# Mutational analysis of a minibinder against a Chloroflexota DUF4325 protein

The target was a DUF4325 domain-containing protein from Chloroflexota, possibly represented here by a single domain.

Target sequence: MNRIQLAEQIGKYCVTVQDGQRVYAQIYPLLKAAQPVQLDFAGVQVVASPFLNVAVGRLLRDFDSETLNKLLKFENLAVGFKPILRRVIENAKRYYADPKYREAVEAVITKREEDFDAD

Starting minibinder sequence: SKKSDEEAAKKLIDALAEVAEELKKNPDKENDKRIAVALIQTLMEAQAEGLISPKDKKKLIQILQTAEPFLDEKGKKLARELIEKLRQ

All structures and changes in binding described here were predicted by a computational model, and none was observed experimentally.

1. Mutating the binder's glutamate 18 to lysine left the modelled interaction about as strong as in the parent, the best design so far. In helix 1, Glu18 had formed a salt bridge with target Lys12 and a hydrogen bond to target Tyr13, whereas lysine only grazed Tyr13. Helix 1 lost further packing, but binder Thr42 in helix 2 gained hydrogen bonding to target Ser49, which may have compensated. The parent was retained.

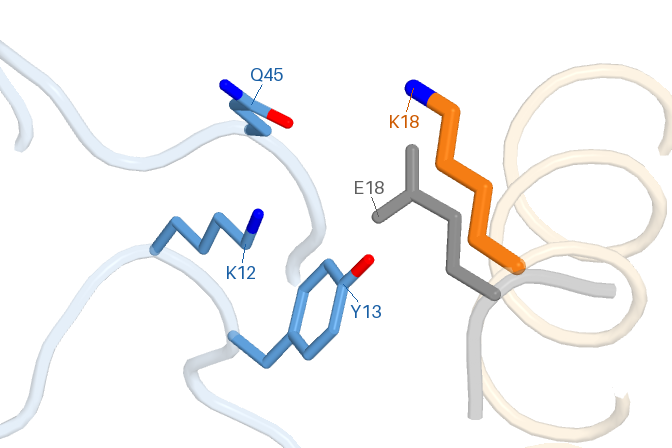
Glutamate 18 to lysine near target Lys12, Tyr13 and Gln45, with the old side chain gray, the new one orange and target residues blue. In every panel, a dashed line is a polar contact in that particular model; a bond that most other predictions lack is treated as absent in the text.

2. Lysine 11 to tyrosine, glutamate 45 to glutamine and glutamate 49 to arginine together had a neutral predicted effect and were not kept. Tyr11 in helix 1 packed against target Phe81, although binder Asp5 and Ala8 lost their packing. In helix 2, Gln45 gave up the hydrogen bond to target Ser49, and Arg49 replaced a salt bridge to target Arg87 with a close approach of like charges. Gains and losses may have cancelled.

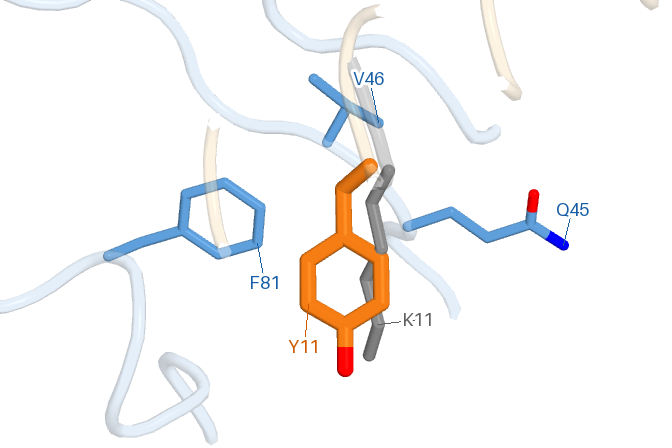
Lysine 11 to tyrosine, with target Gln45, Val46 and Phe81.

3. With glutamate 18 mutated to tyrosine, the modelled interaction became weaker, and the parent stood. The complex could not be placed reliably, so no new contacts could be read. Since lysine had been tolerated here, losing the salt bridge to target Lys12 was an unlikely sole cause. A rigid aromatic ring may have fitted beside target Tyr13 less easily than either flexible, charged chain.

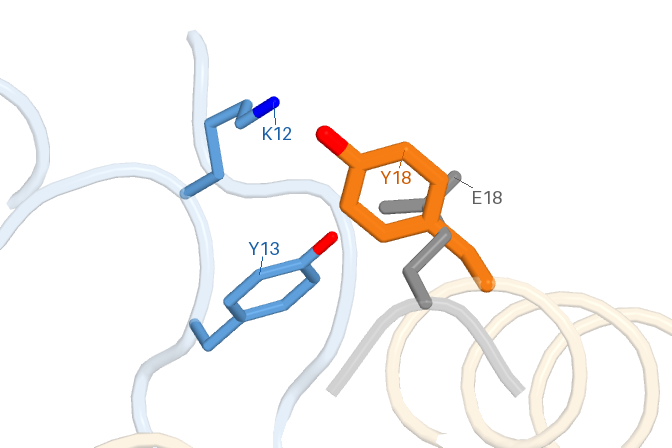
Glutamate 18 to tyrosine, with target Lys12 and Tyr13.

4. Aspartate 5 to glutamine had a large positive predicted effect, and this design became the parent. Both residues lay against target Pro83 from near the start of helix 1. New packing appeared elsewhere, pairing binder Leu12 with target Phe81, binder Ile35 with target Thr16, and binder Ala38 with target Pro50. Glutamine is uncharged, longer and more favorable within a helix, and may have lain more comfortably on the proline ring, letting both helices settle.

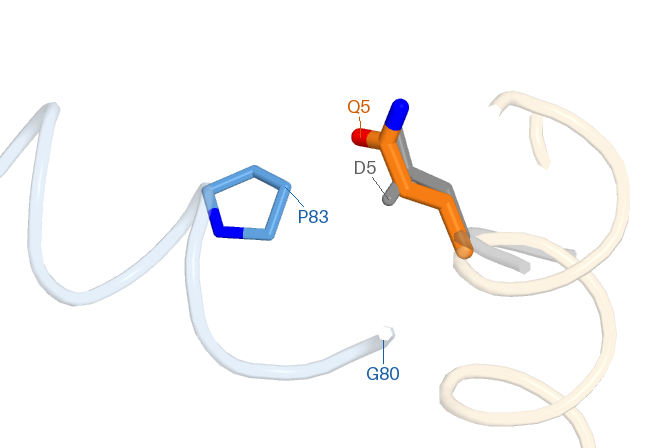
Aspartate 5 to glutamine, with target Gly80 and Pro83.

5. The combination of serine 4 to threonine, glutamine 41 to phenylalanine and glutamate 45 to aspartate weakened the modelled interaction and was discarded. Thr4 packed against target Val79, and Phe41 rested on target Pro50 as the glutamine had. In the parent, Glu45 had hydrogen-bonded to target Ser49 and formed a salt bridge with target Arg87, but the shorter aspartate scarcely reached either. That loss was a plausible cause, though it was not isolated from the other mutations.

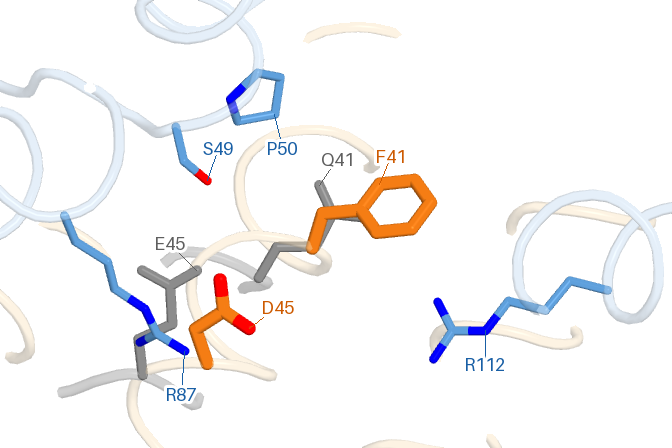
Glutamine 41 to phenylalanine and glutamate 45 to aspartate, with target Ser49, Pro50, Arg87 and Arg112.

6. Shortening isoleucine 35 to valine made no appreciable difference to predicted binding, so isoleucine stayed. From helix 2 it had covered target Tyr13, Val15 and Thr16, and valine kept Val15 and Thr16 while losing Tyr13. A slightly smaller branched hydrophobic residue appeared sufficient against this loop.

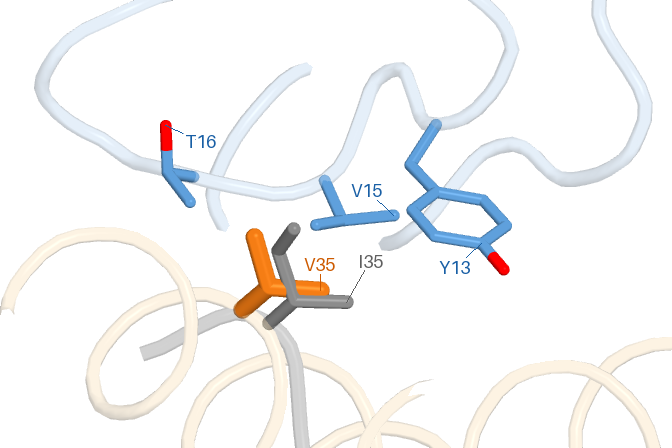
Isoleucine 35 to valine, with target Tyr13, Val15 and Thr16.

7. For glutamine 41 to methionine, the predicted effect was negligible and the parent was kept. Gln41 in helix 2 had packed against target Pro50, while methionine found no consistent partner. The original contact therefore seemed to contribute little.

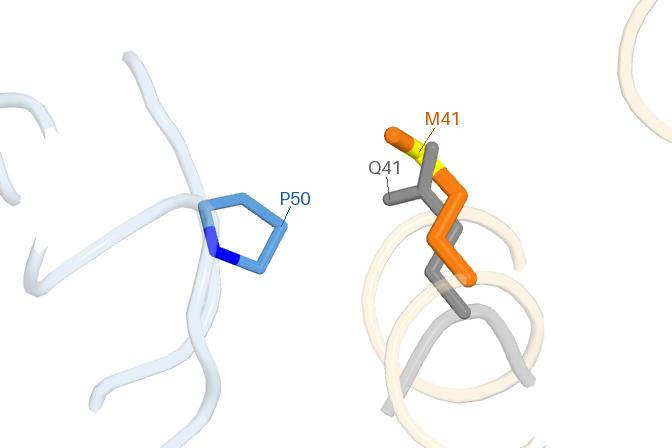
Glutamine 41 to methionine, with target Pro50.

8. Lysine 11 to valine made the modelled interaction much weaker and was rejected. In the parent, Lys11 lay against target Phe81, but the mutant gave no dependable binding arrangement. Lysine has a long aliphatic stem that can rest on an aromatic ring, and tyrosine had also reached Phe81 in design 2. Valine was probably too short, and its β-branching may have unsettled helix 1.

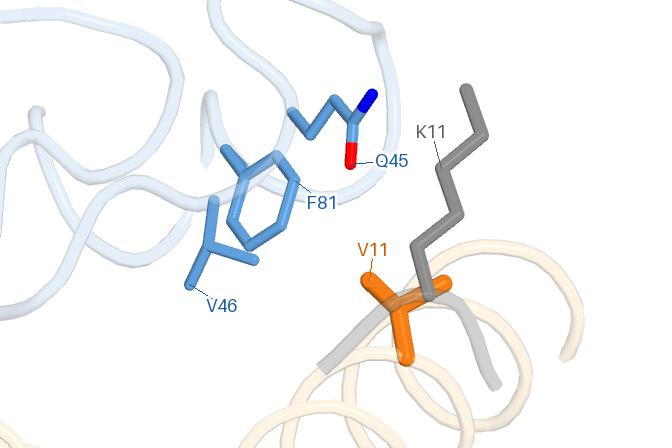
Lysine 11 to valine, with target Gln45, Val46 and Phe81.

9. When alanine 38 was mutated to valine, the modelled interaction grew stronger, giving a new parent. This helix 2 residue packed against target Val15 and Pro50 both before and after, and the added methyl groups presumably filled that nonpolar space more fully. Binder Ser4 also came to rest on target Val79. The gain came despite the loss of packing by binder Ile35 on target Thr16 and binder Thr42 on target Ala48, and of the hydrogen bond from binder Glu45 to target Ser49.

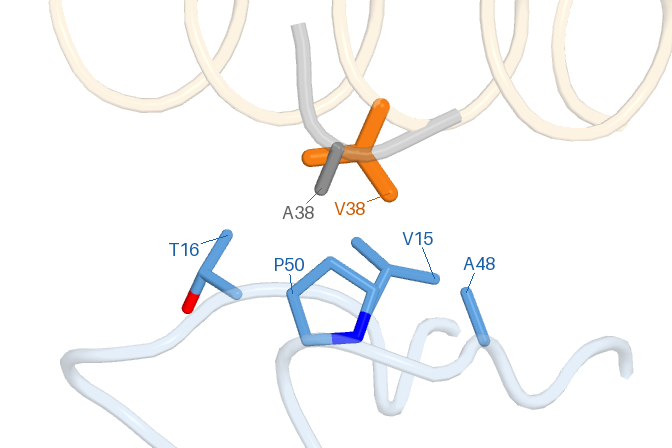
Alanine 38 to valine, with target Val15, Thr16, Ala48 and Pro50.

10. Aspartate 72 to asparagine left predicted binding essentially unchanged and was not adopted. Neither side chain made lasting contact with the target from this binder loop, which probably explained why the charge mattered little. Nearby, binder Lys74 gained packing against target Phe116 without evident benefit.

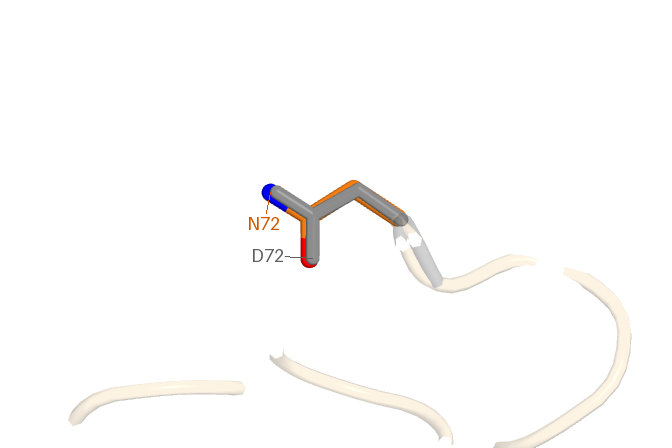
Aspartate 72 to asparagine, with the old binder laid onto the new pose and no target residue close enough to be drawn.

11. The mutation of alanine 15 to proline had a strongly negative predicted effect, and alanine was retained. Ala15 had packed against target Tyr13 and Val46 from the middle of helix 1, whereas the mutant could not be positioned with confidence. Proline lacks the amide hydrogen needed for helical hydrogen bonding, and probably distorted the helix just where it met the target.

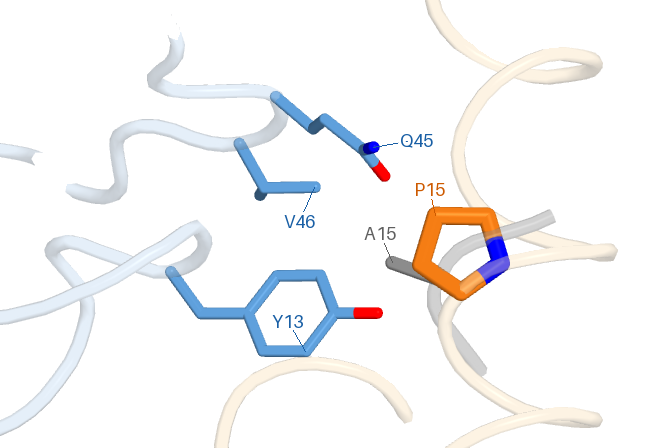
Alanine 15 to proline, with target Tyr13, Gln45 and Val46.

12. Introduced together, leucine 12 to arginine, isoleucine 35 to threonine and threonine 42 to valine greatly weakened the modelled interaction and were dropped. Arg12 still met target Val46 but lost the leucine's contact with target Phe81. Thr35 kept target Tyr13 and Val15, and Val42 lost the threonine's marginal contact with target Ala48 and Ile84. Binder Ser4 and Gln5 also lost their packing. Placing a charge and a hydroxyl group against largely nonpolar surfaces was a likely cost, but the blame could not be divided among the mutations.

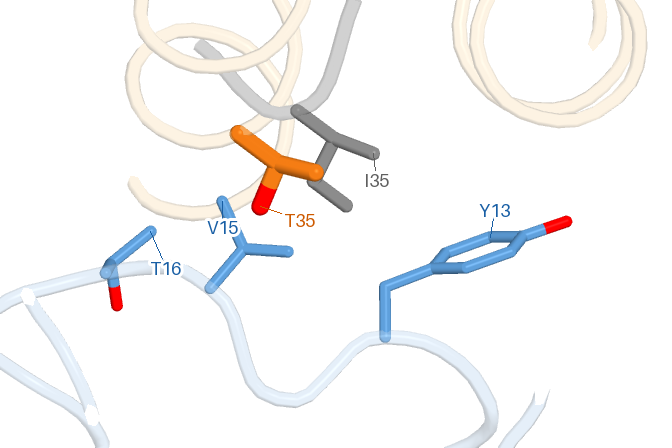
Isoleucine 35 to threonine, with target Tyr13, Val15 and Thr16.

13. Leucine 39 to histidine left the modelled interaction far weaker than that of the parent, which was kept. Leu39 in helix 2 had only brushed target Val15 and Val46, yet the mutant yielded no trustworthy model of the complex. Such light contact did not explain the size of the loss. The leucine may have supported the packing between the binder's helices, a role ill suited to a flat, polar ring.

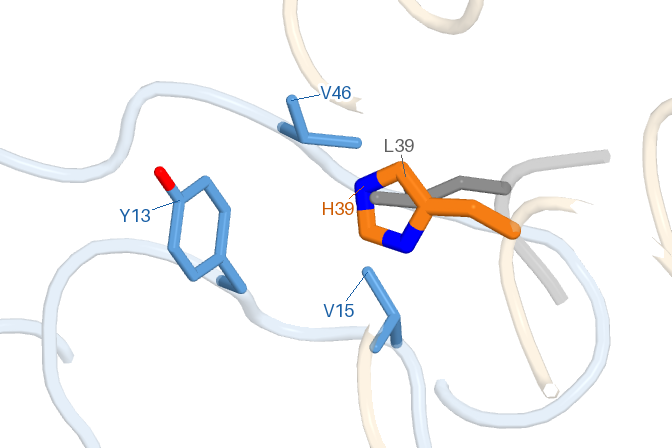
Leucine 39 to histidine, with target Tyr13, Val15 and Val46.

14. Replacing the binder's aspartate 14 by leucine had no clear predicted effect, and the parent remained. Both residues merely skimmed target Gln45 from helix 1. The position apparently lay at the rim of the interface, where a hydrophobic side chain had little to bury itself against.

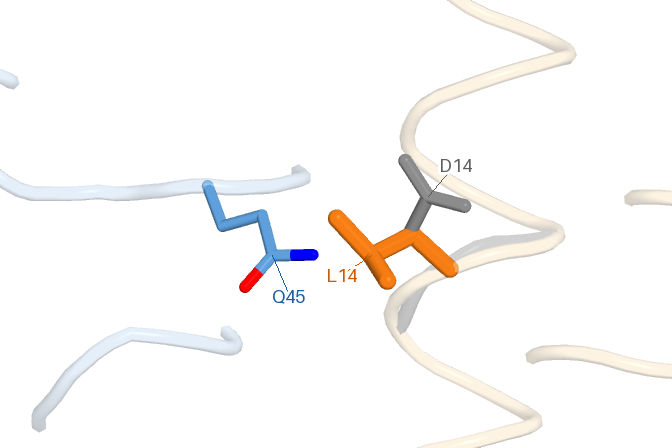
Aspartate 14 to leucine beside target Gln45, with the old binder laid onto the new pose.

15. For leucine 39 to methionine, the predicted effect was sharply negative, and leucine was kept. Methionine packed against target Tyr13 in place of the light contact with target Val15 and Val46. Meanwhile, binder Lys11 and Leu12 lost target Phe81, and binder Ala15 lost target Val46. Taken with the histidine result, this suggested that hydrophobicity alone was insufficient, and that the shape of leucine helped seat helix 1 on the target.

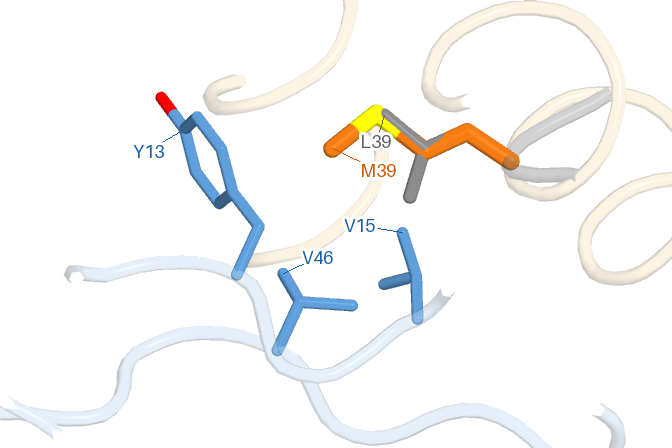
Leucine 39 to methionine, with target Tyr13, Val15 and Val46.

16. After glutamine 5 was mutated to tyrosine, the modelled interaction became much weaker, so glutamine stayed. Tyrosine still packed against target Pro83, but binder Leu12 lost target Phe81 and binder Ala15 lost target Val46. Aspartate, glutamine and tyrosine had all touched Pro83, so that contact alone could not distinguish them. The bulky ring may have shifted helix 1 out of the fit that glutamine allowed.

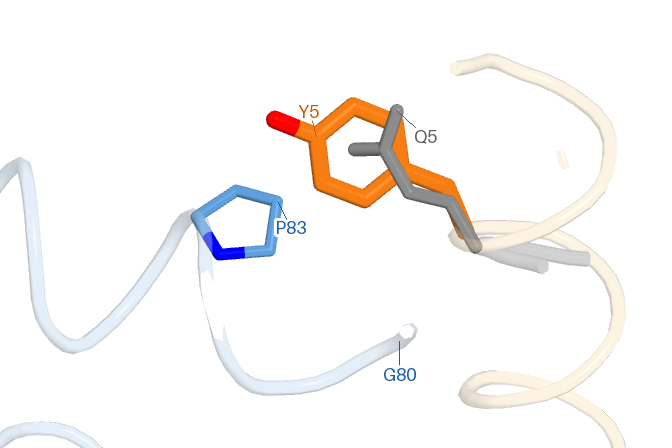
Glutamine 5 to tyrosine, with target Gly80 and Pro83.

17. Asparagine 31 to arginine, alanine 46 to phenylalanine and glutamate 68 to glycine jointly had a positive predicted effect, and all were carried forward. In helix 2, Asn31 had hardly touched target Thr16, whereas the long, positively charged Arg31 formed a salt bridge with target Asp19. Further along that helix, Phe46 reached target Ile84, adding hydrophobic packing that alanine had not provided. Position 68, in helix 3, had no stable target contact in either form. Either new contact could have contributed, but neither was tested alone.

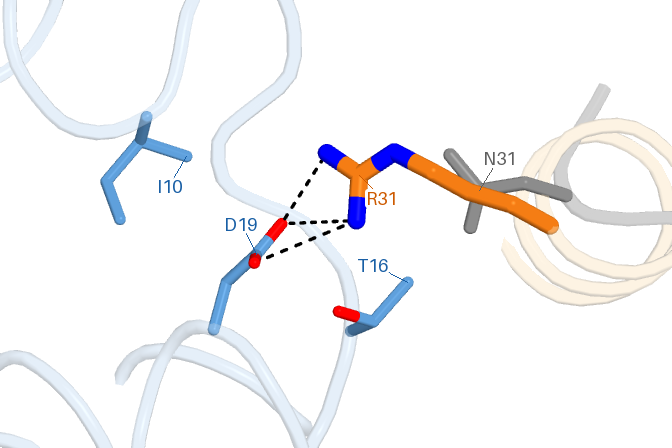
Asparagine 31 to arginine, with target Ile10, Thr16 and Asp19.

18. Alanine 15 to methionine weakened the modelled interaction and was not kept. Methionine packed against target Tyr13 and Val46 just as alanine had, so the contacts offered no direct explanation. It suits helices well, unlike the proline tried earlier, and its cost more probably came from crowding a space sized for a methyl group.

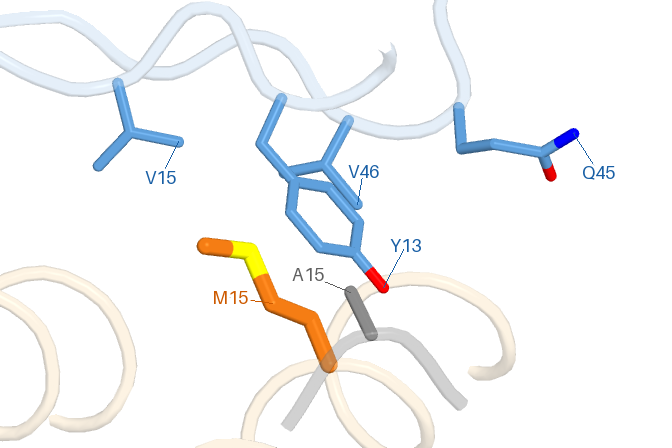
Alanine 15 to methionine, with target Tyr13, Val15, Gln45 and Val46.

The best design overall was design 17, which carried aspartate 5 to glutamine, asparagine 31 to arginine, alanine 38 to valine, alanine 46 to phenylalanine and glutamate 68 to glycine. Its interface was modelled with confidence, and its predicted binding was far stronger than that of the starting minibinder.

Final sequence: SKKSQEEAAKKLIDALAEVAEELKKNPDKERDKRIAVVLIQTLMEFQAEGLISPKDKKKLIQILQTAGPFLDEKGKKLARELIEKLRQ

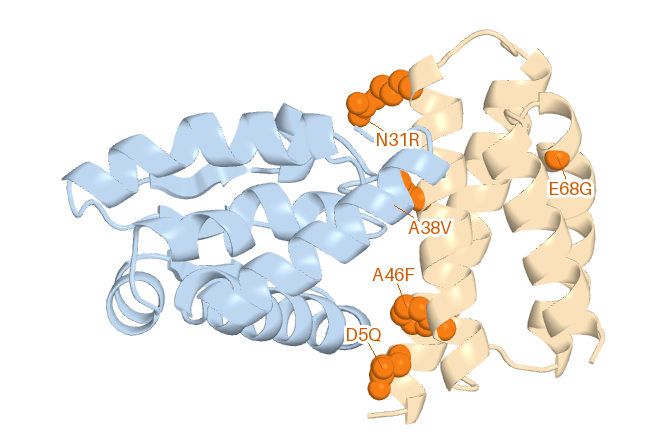
The whole final complex, with the target pale blue, the binder pale orange and the side chains that differ from the start shown as orange spheres.

For this target, the predictions favored two helices fitted closely against a largely nonpolar surface. In helix 1, they favored glutamine at position 5 against target Pro83, a long side chain at 11 against target Phe81, and a small alanine at 15 against target Tyr13 and Val46. Binder Ala8 on target Gly80 and Phe81, Leu12 on target Val46 and Phe81, and Val19 on target Tyr13 extended this face, though none was varied alone.

In helix 2, the predictions favored isoleucine or valine at 35 against the target loop around Val15, valine at 38 against target Val15 and Pro50, and leucine at 39 despite its slight direct contact. Arginine at 31 facing target Asp19 and phenylalanine at 46 facing target Ile84 were favored as part of a joint change. Binder positions 14, 41 and 72 tolerated the single mutations tried, and the salt bridge from binder Glu18 to target Lys12 appeared dispensable.

The predictions argued against tyrosine at binder positions 5 and 18, valine at 11, proline or methionine at 15, and histidine or methionine at 39. Less certainly, they disfavored charged or polar residues at 12 and 35, and shortening Glu45 to aspartate.